# Design review: a minibinder for Tol-pal system-associated acyl-CoA thioesterase

The target is the Tol-pal system-associated acyl-CoA thioesterase from Halomonadaceae.

Target sequence: MTFEIPLTVYIEDTDAGGIVYHARYLHYMERARTEWLRKHGFTQQALMERNIQLVVSGLSCRYRQPARLDEQLSVTAAVTAVSHCSATFEQQVMRSDVLLLSARVDIACIEATRSRPVRWPMPLRLALDQTVANQ

Starting binder sequence: GETFVEKDMKFFKKLSKKIFRTHDAAIAKLAKDNGLKPKYLIDVTFRFKPVKDPKDGSVDLKPLEVSARKLTKKEQ

Co-folded model of the target and the binder:
């Protein structure tokens, strides 16, 4: 079962024609990753208290169809690869069964104060590994 | 699709710190430079490497690849 969150397209997300700005999809996908972390016991605040910041180190987006004002979307998050200091998410933005966008998002685990790569906290690494194994 | 690394590195170096804020501008530039219209049915790639600032140890994300291409019919 793929992790996903629902969201609504709000007017702040759209241009004058009611079409979602491309950058808003990145925020939608970030919300899905944040909720994935929360489900696995890690709020962004908890990571910051551990001096950890997660940053996007790579992004590939396939923009297929636009989302529009007031539409109800589903945003998925699946971990497909993990290293000591990074992970890859495959994410989709859906309207019902219609694929609007697919993306590969590379995440780096960074020590916030020194901004250097650090290893995942072990409980989070185990969650990432388990998610990859269940695919 | 086309890759235009190097000649656009100055523009995309600014992106390494503000990827979300400048994403739409980057897509518009990539689409224009590659003759891609409309803005959908495209694959856009940004890849960065972390680079440590020797002065204060902070990490900056330097562009490795910035490209866009039209999706093939198979990918649609």
């Amino acid at each position: 079962m793929t992790f996903e969150i629902p969201l609504t397209v709000y007017i702040e997300d759209t241009d004058a024609g009611g079409i979602v700005y491309h950058a808003r999809y990145l925020h939608y996908m970030e919300r899905a990753r944040t909720e994935w972390l929360r489900k696995h016991g890690f709020t962004q605040q908890a990571l910051m208290e551990r001096n950890i910041q997660l940053v996007v180190s790579g992004l590939s987006c396939r923009y297929r169809q636009p989302a529009r004002l007031d539409e109800q979307l589903s945003v998925t998050a699946a971990v497909t690869a993990v290293s000591h200091c990074s992970a890859t998410f495959e994410q989709q933005v859906m309207r019902s069964d219609v694929l609007l966008l697919s993306a590969r998002v590379d995440i780096a685990c960074i020590e916030a104060t020194r901004s250097r790569p650090v290893r995942w906290p072990m409980p989070l690494r185990l969650a990432l590994d388990q998610t990859v194994a269940n695919q | 699709g086309e890759t235009f690394v190097e000649k656009d590195m100055k523009f995309f170096k600014k992106l390494s710190k503000k990827i979300f804020r400048t994403h739409d501008a980057a897509i518009a530039k990539l689409a224009k430079d590659n003759g891609l219209k409309p803005k959908y049915l495209i694959d856009v790639t940004f890849r960065f490497k972390p680079v440590k600032d020797p002065k204060d140890g902070s990490v900056d994300l330097k562009p490795l690849e910035v490209s866009a291409r039209k999706l093939t019919k198979k990918e649609q």

Every structure and binding effect described here comes from computational prediction, and none has been measured.

## The binder's Tyr40 loop and its two strands

The first variant combines p.Tyr40Ile, in the loop leading into the binder's first strand, with p.Val59Gly and p.Arg69Lys in its second strand. Together they are predicted to be harmful. Neither this variant nor the starting design can be placed reliably on the target, so there are no contacts to compare, and no single mutation can take the blame. The starting design remains the baseline.

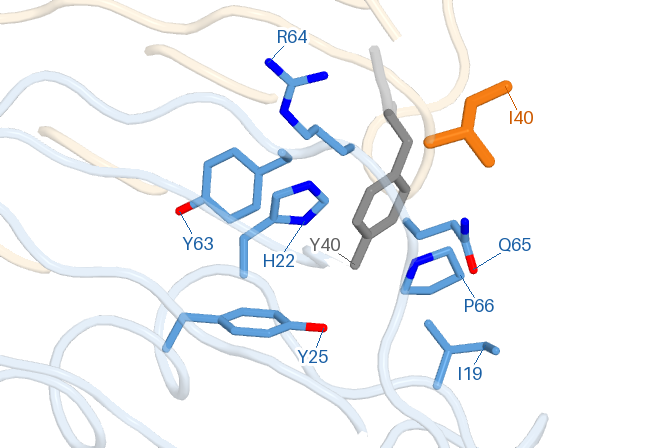
The p.Tyr40Ile site, with the old side chain in gray, the new one in orange, and target residues including His22, Tyr63, Arg64, Gln65 and Pro66 in blue. These views use one predicted model apiece and draw its polar contacts as dashes; only those that persist from model to model count as bonds in the text.

In the first strand, p.Phe48Tyr is predicted to be harmless. It keeps the aromatic ring and adds a hydroxyl, and the binder's placement is as uncertain as before. With nothing gained, the baseline keeps Phe48.

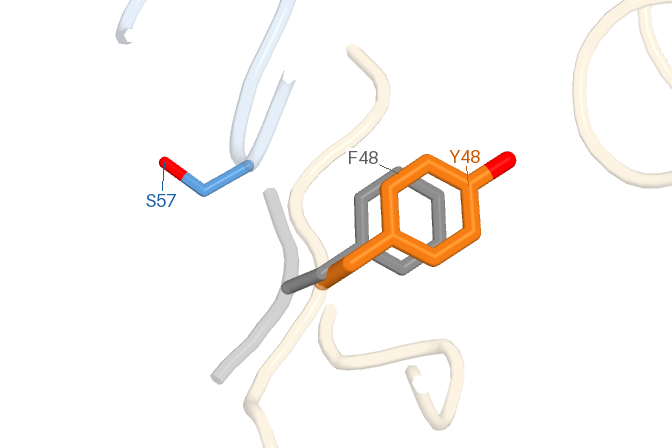
Binder mutation p.Phe48Tyr beside target Ser57.

The second-strand mutation p.Arg69Val has a harmful predicted effect and is dropped. A long, charged side chain gives way to a short, branched one that generally suits strands. Without a dependable model of the complex, contacts cannot explain the loss.

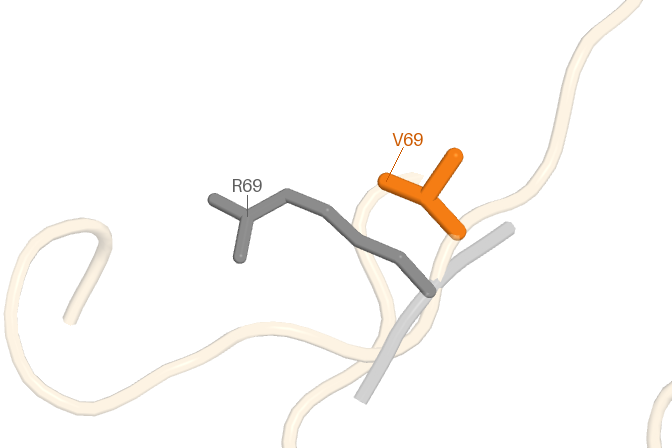
The p.Arg69Val site, with the old binder overlaid on the new pose and no target residue near enough to draw.

## The binder's helix and the loop that follows it

Within the helix, p.His23Phe comes out as harmless in the prediction. Exchanging a polar ring for a hydrophobic one still leaves the binder without a well-defined position on the target, and the baseline is unchanged.

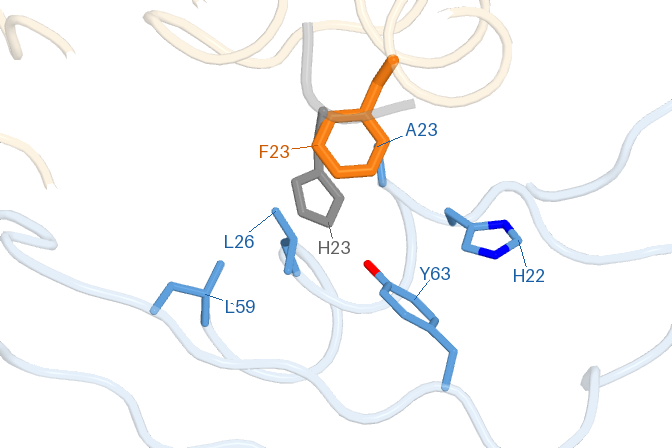
Binder mutation p.His23Phe among target His22, Ala23, Leu26, Leu59 and Tyr63.

Back in the loop, p.Tyr40Arg is predicted to be harmful. It replaces an aromatic ring with a flexible, positively charged side chain, but the complex is too uncertain, before and after, to show why that matters. The binder keeps Tyr40.

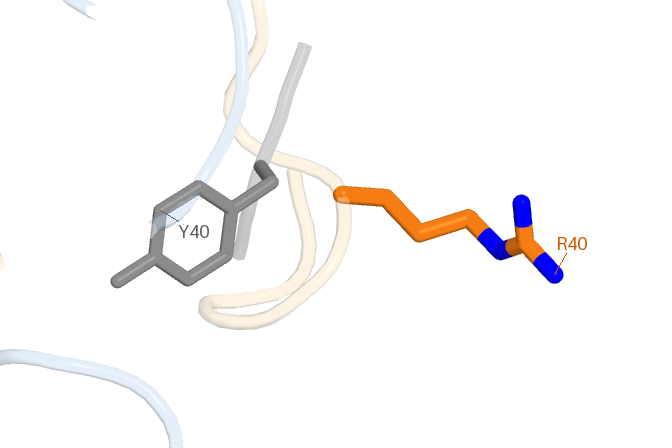
The p.Tyr40Arg site, with the old binder superimposed on the new pose and no target residue within drawing distance.

The helix mutation p.Phe20Glu is predicted to be helpful by a large margin. The binder now takes up a well-defined position, in which its Glu20 rests against target Ala23 and forms a hydrogen bond with target His27, both in a helix. A carboxylate can accept a hydrogen bond from a histidine ring, so a plausible reading is that this patch favors a polar partner over a bulky hydrophobic one. What the phenylalanine was doing is unknown. This variant becomes the baseline.

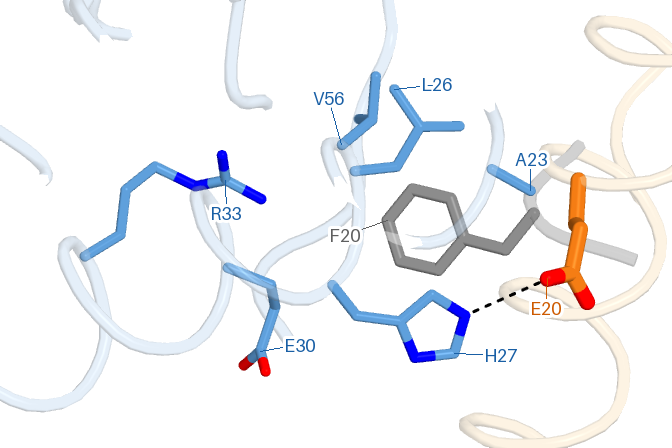
Binder mutation p.Phe20Glu with target Ala23, Leu26, His27, Glu30, Arg33 and Val56.

The next variant joins p.Tyr40Ile in the loop to p.Ile42Gln and p.Phe46Tyr in the first strand, and the predicted effect is severely harmful. In the baseline, binder Tyr40 nestles among target His22, Tyr63, Arg64, Gln65 and Pro66. Binder Ile42 and Phe46 lie against target Tyr63 and Leu59 respectively, each also making a backbone hydrogen bond to its partner, as paired strands do. After the mutations, the binder no longer has a reliable placement. Disturbing the loop and the strand pairing at once may be the cause, although the individual effects cannot be separated. None of the three is kept.

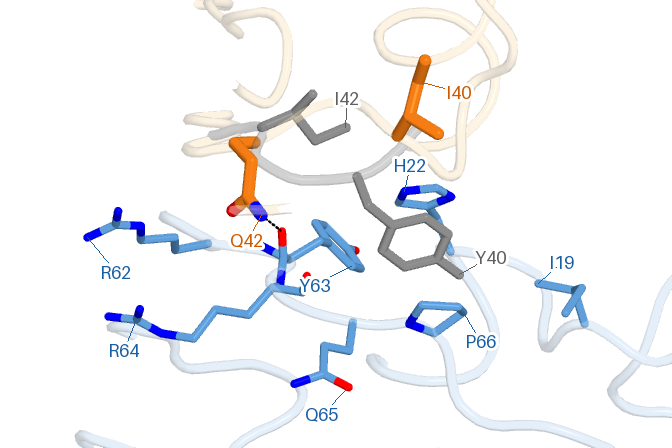
Binder mutations p.Tyr40Ile and p.Ile42Gln with target Ile19, His22 and Arg62 through Pro66.

## Around target Met48, Gln53 and Ser115

Prediction finds p.Ser58Asp, in the binder's second strand, harmless. Serine and aspartate both only graze target Ser115, so the added charge appears to have little to act on. Elsewhere, binder Phe11 gains contact with target Gln53, without a net benefit. The baseline retains Ser58.

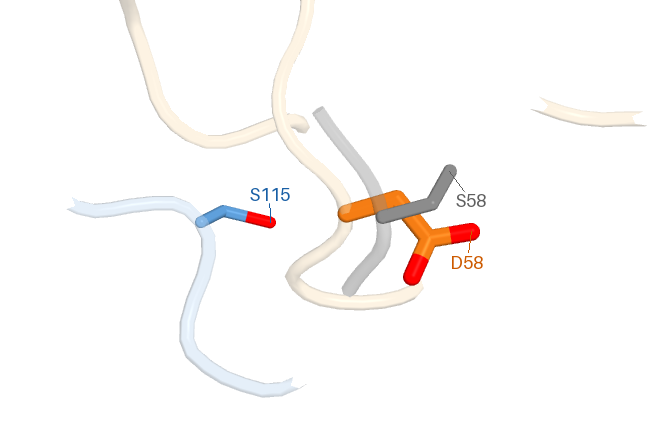
Binder mutation p.Ser58Asp next to target Ser115.

Near the start of the helix, p.Phe4Arg is predicted to be helpful and enters the baseline. The phenylalanine lies against target Met48 and Glu49, whereas the arginine only brushes target Thr113, so direct contacts do not account for the gain. One possibility is that a charged side chain suits this end of the helix better than a hydrophobic ring, particularly with the target's acidic Glu49 in the neighborhood. No salt bridge is seen, however.

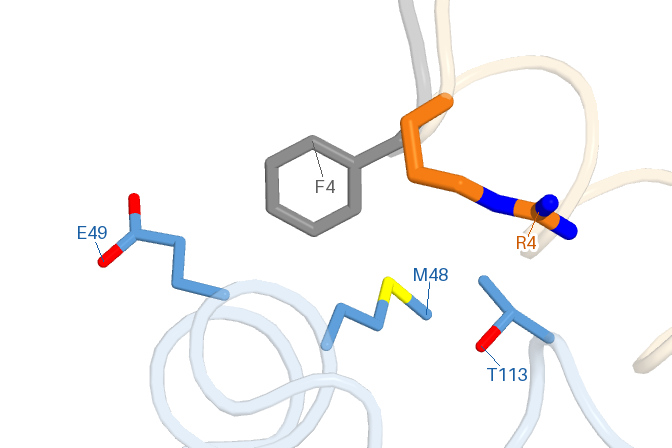
Binder mutation p.Phe4Arg with target Met48, Glu49 and Thr113.

Two turns along the helix, p.Phe12Ala is expected to be harmless. The ring makes only marginal contact with target Glu30, and the alanine makes equally marginal contact with target Gln53. Binder Asp8 gains a hydrogen bond to target Gln53, while binder Gly57 loses one to target Ser115, both involving backbone atoms. Losing so large a side chain at no cost suggests that it contributes little to the interface. The baseline stays as it is.

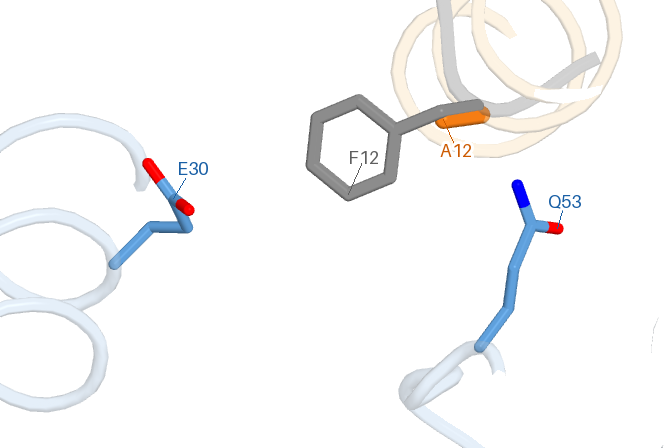
Binder mutation p.Phe12Ala with target Glu30 and Gln53.

## The paired strands and the start of the helix

For p.Phe46Leu in the first strand, the predicted effect is helpful. Leucine keeps both the backbone hydrogen bond and the packing that phenylalanine has with target Leu59, and neighboring binder Thr45 stops packing against target Ser60. No new contact explains the improvement. A smaller, non-aromatic side chain may simply fit more easily beside the paired strands. Leu46 is carried forward.

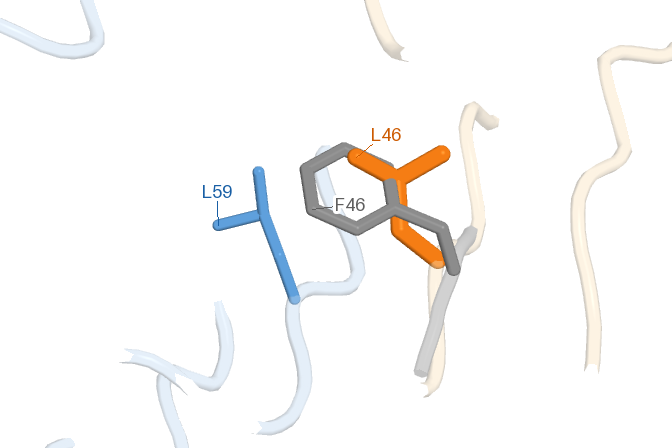
Binder mutation p.Phe46Leu against target Leu59.

Combining p.Arg4Lys in the helix with p.Leu41Phe and p.Phe48Tyr in the first strand is predicted to be harmful. Binder Lys4 forms a hydrogen bond to the backbone of target Met48, in place of the arginine's glancing contact with target Thr113. Binder position 41 still pairs with the backbone of target Tyr63 and leans on target Arg64, and position 48 still pairs with and rests against target Ser57. The visible loss is a hydrogen bond from binder Thr45 to target Ser60, which is thin evidence for a cause and cannot be assigned to one mutation. The variant is set aside.

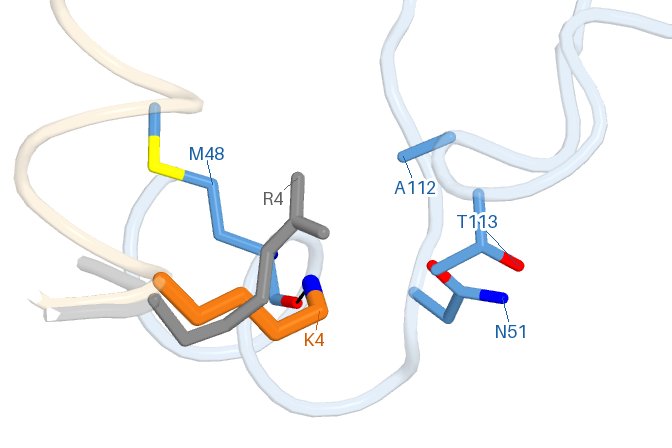
Binder mutation p.Arg4Lys with target Met48, Asn51, Ala112 and Thr113.

Combining p.Phe11Thr in the helix, p.Pro38Asn in the loop and p.Asp43Glu in the first strand is helpful, according to the prediction. Binder Thr11 sits against target Gln53, which the phenylalanine only skims, and binder Asp8 gains packing and a backbone hydrogen bond with the same residue. Binder position 38 has no consistent target contact in either form. Binder Glu43 preserves the aspartate's packing and salt bridge with target Arg62 and adds a hydrogen bond to target Ser60, plausibly because its extra methylene extends its reach.

The hydrogen bond from binder Thr45 to target Ser60 disappears here too, so losing it does not rule out a gain. The benefit could arise near position 11, near position 43 or from the loop's conformation, and all three mutations enter the baseline together.

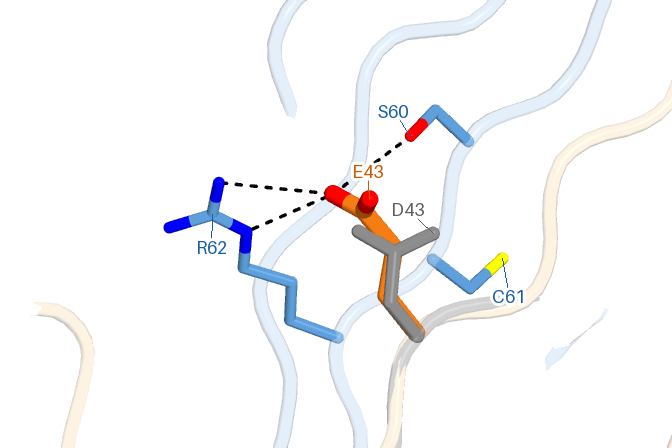
Binder mutation p.Asp43Glu with target Ser60, Cys61 and Arg62.

A further change in the helix, p.Thr11Asn, is predicted to be harmless. Asparagine has a looser contact with target Gln53 than threonine does. Binder Asp8 also loses its hold on that residue, and binder Leu15 leaves target Val55. In exchange, binder Val5 meets target Glu49, binder Pro50 meets target Val55, and binder Ser58 gains a backbone hydrogen bond with target Ser115. These shifts seem to cancel, and the baseline keeps Thr11.

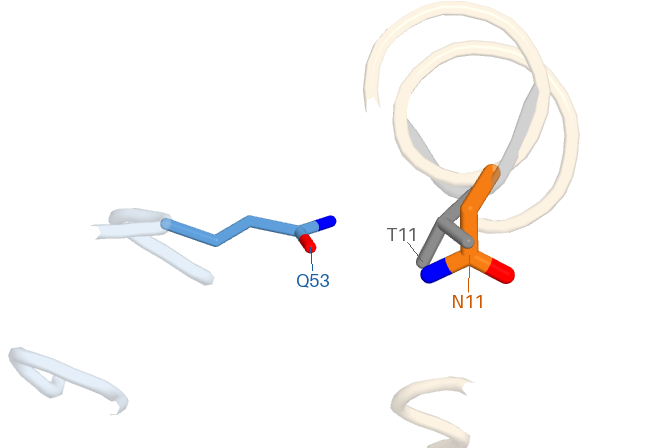
Binder mutation p.Thr11Asn beside target Gln53.

## Around target His22 and the Arg64 loop

In the binder's loop, p.Tyr40Asn has a harmless predicted effect. Asparagine stays in contact with target Arg64 and Gln65 but gives up the tyrosine's contacts with target His22, Tyr63 and Pro66. The ring's broad footprint therefore appears dispensable in this baseline. That does not mean any residue will do: arginine is predicted to be harmful in the starting design, and isoleucine appears only in harmful combinations. Tyr40 stays.

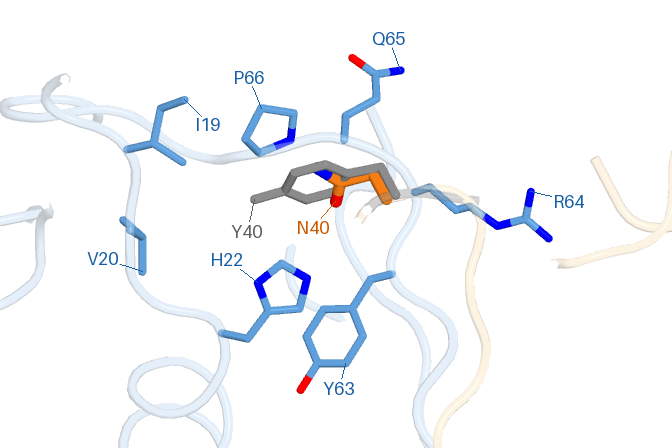
Binder mutation p.Tyr40Asn with target Ile19, Val20, His22 and Tyr63 through Pro66.

The helix mutation p.Asp24Phe is computed to be harmless. Aspartate just reaches target Ala23, and phenylalanine finds no lasting partner, so its hydrophobic surface seems to go unused. Binder His23 gains packing with target Tyr63, and binder Ser58 a backbone hydrogen bond with target Ser115, but there is no overall gain and the mutation is not adopted.

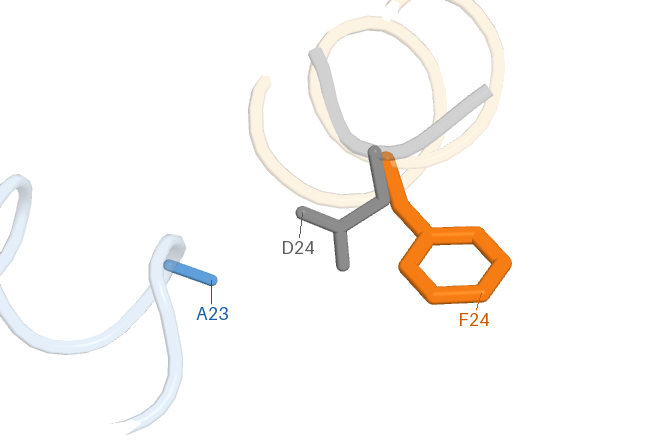
Binder mutation p.Asp24Phe near target Ala23.

At the binder's C-terminus, p.Gln76Ile is predicted to be harmless. A backbone hydrogen bond with target Arg64 gives way to a faint contact with the same residue. Chain ends are often mobile, which may be why that bond counts for little. The baseline keeps Gln76.

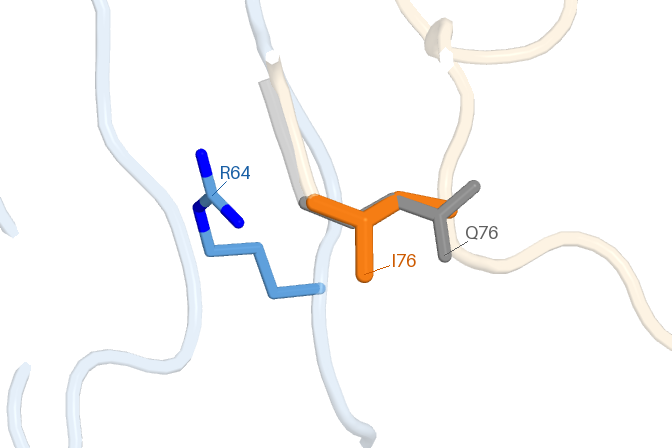
Binder mutation p.Gln76Ile near target Arg64.

## The target strand from Val55 to Leu59

In the first strand, p.Phe48Arg is predicted to be harmful. Arginine retains the backbone pairing and packing with target Ser57 and adds a hydrogen bond to the backbone of target Val56. Contacts shift elsewhere as well: binder Arg4, Asp8 and Phe12 pick up target Thr113, Ala112 and Val55 respectively, while Asp8 loses packing with target Met48 and Gln53, and binder Pro50 with target Ser57. Perhaps the phenyl ring helps seat the binder in a way that a flexible, charged side chain cannot. Phe48 is retained.

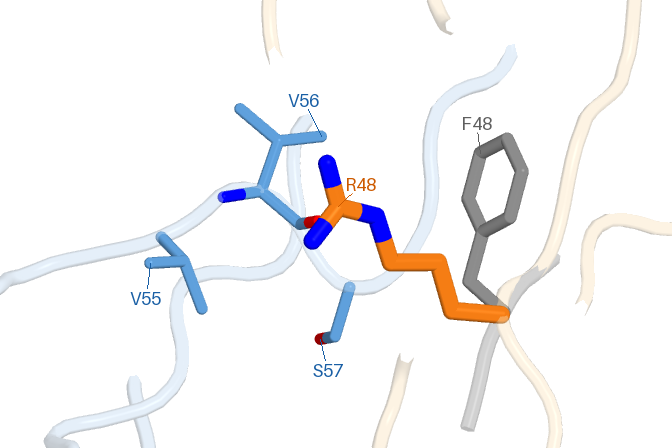
Binder mutation p.Phe48Arg with target Val55, Val56 and Ser57.

On the same strand, p.Leu46Glu is harmless in the prediction. Glutamate makes the same backbone hydrogen bond and packing contact with target Leu59, while binder His23 trades contact with target His22 for target Cys61 and Tyr63. Since a charged residue matches leucine, and leucine outperforms phenylalanine, size or shape probably matters more here than hydrophobicity. The baseline keeps Leu46.

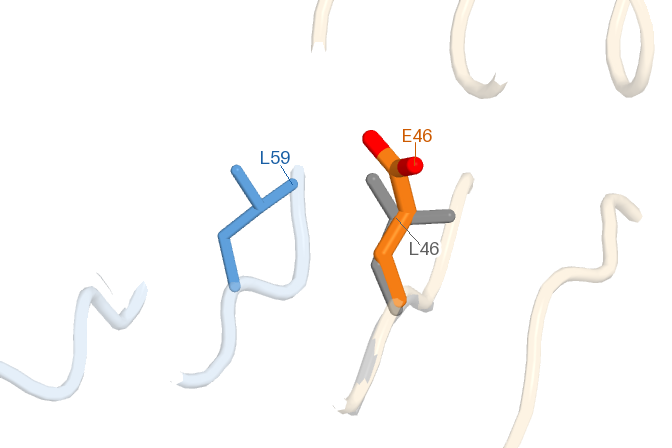
Binder mutation p.Leu46Glu against target Leu59.

## The whole interface

The best design in the series carries p.Phe4Arg, p.Phe11Thr, p.Phe20Glu, p.Pro38Asn, p.Asp43Glu and p.Phe46Leu. It ranks far above the starting design, and its interface is predicted with confidence.

Final binder sequence: GETRVEKDMKTFKKLSKKIERTHDAAIAKLAKDNGLKNKYLIEVTLRFKPVKDPKDGSVDLKPLEVSARKLTKKEQ

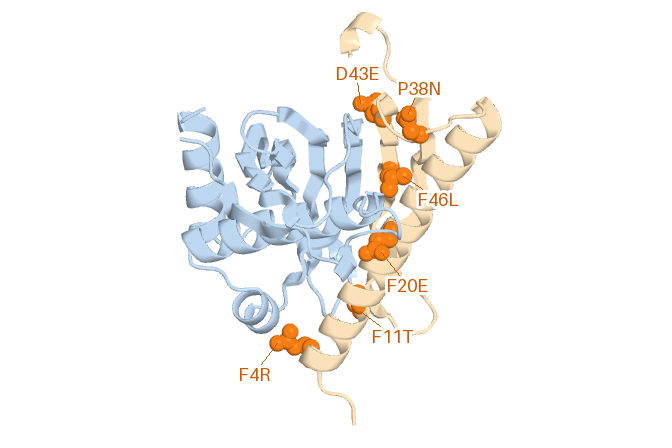
The whole final complex, with the target in pale blue, the binder in pale orange and the side chains that differ from the start as orange spheres.

The predictions favor a binder that pairs a strand with the target's strand from Ser57 to Tyr63. Binder Leu41 and Ile42 make backbone hydrogen bonds with target Tyr63, and binder Val44, Leu46 and Phe48 do so with target Cys61, Leu59 and Ser57 respectively. Side chains matter even where that pairing holds. Position 46 favors a medium-sized, non-aromatic residue, leucine or glutamate, while position 48 favors phenylalanine over arginine. Binder Glu43 and Glu75 supply acidic partners for target Arg62, although the benefit of Glu43 is seen only in combination.

On the binder's helix, the clearest preference is for glutamate at position 20, facing target His27, which gives the largest predicted gain. Hydrophobic binder Leu15 and Ile19 cover target Val55 and Val56, and the small, polar Asp8 and Thr11 meet target Gln53. Position 4 favors arginine over phenylalanine, and in the final model that arginine bonds to the backbone of target Met48 and rests against target Asn51.

The predictions argue against phenylalanine at binder positions 4, 20 and 46, against arginine at 48, and against introducing Ile40, Gln42 and Tyr46 together. Arginine at 40 and valine at 69 are also disfavored, though only tested in the poorly defined starting complex. The substitutions tried at binder positions 12, 24, 58 and 76 make little difference, so these look like the places with most freedom, provided the paired strand and Glu20 are preserved.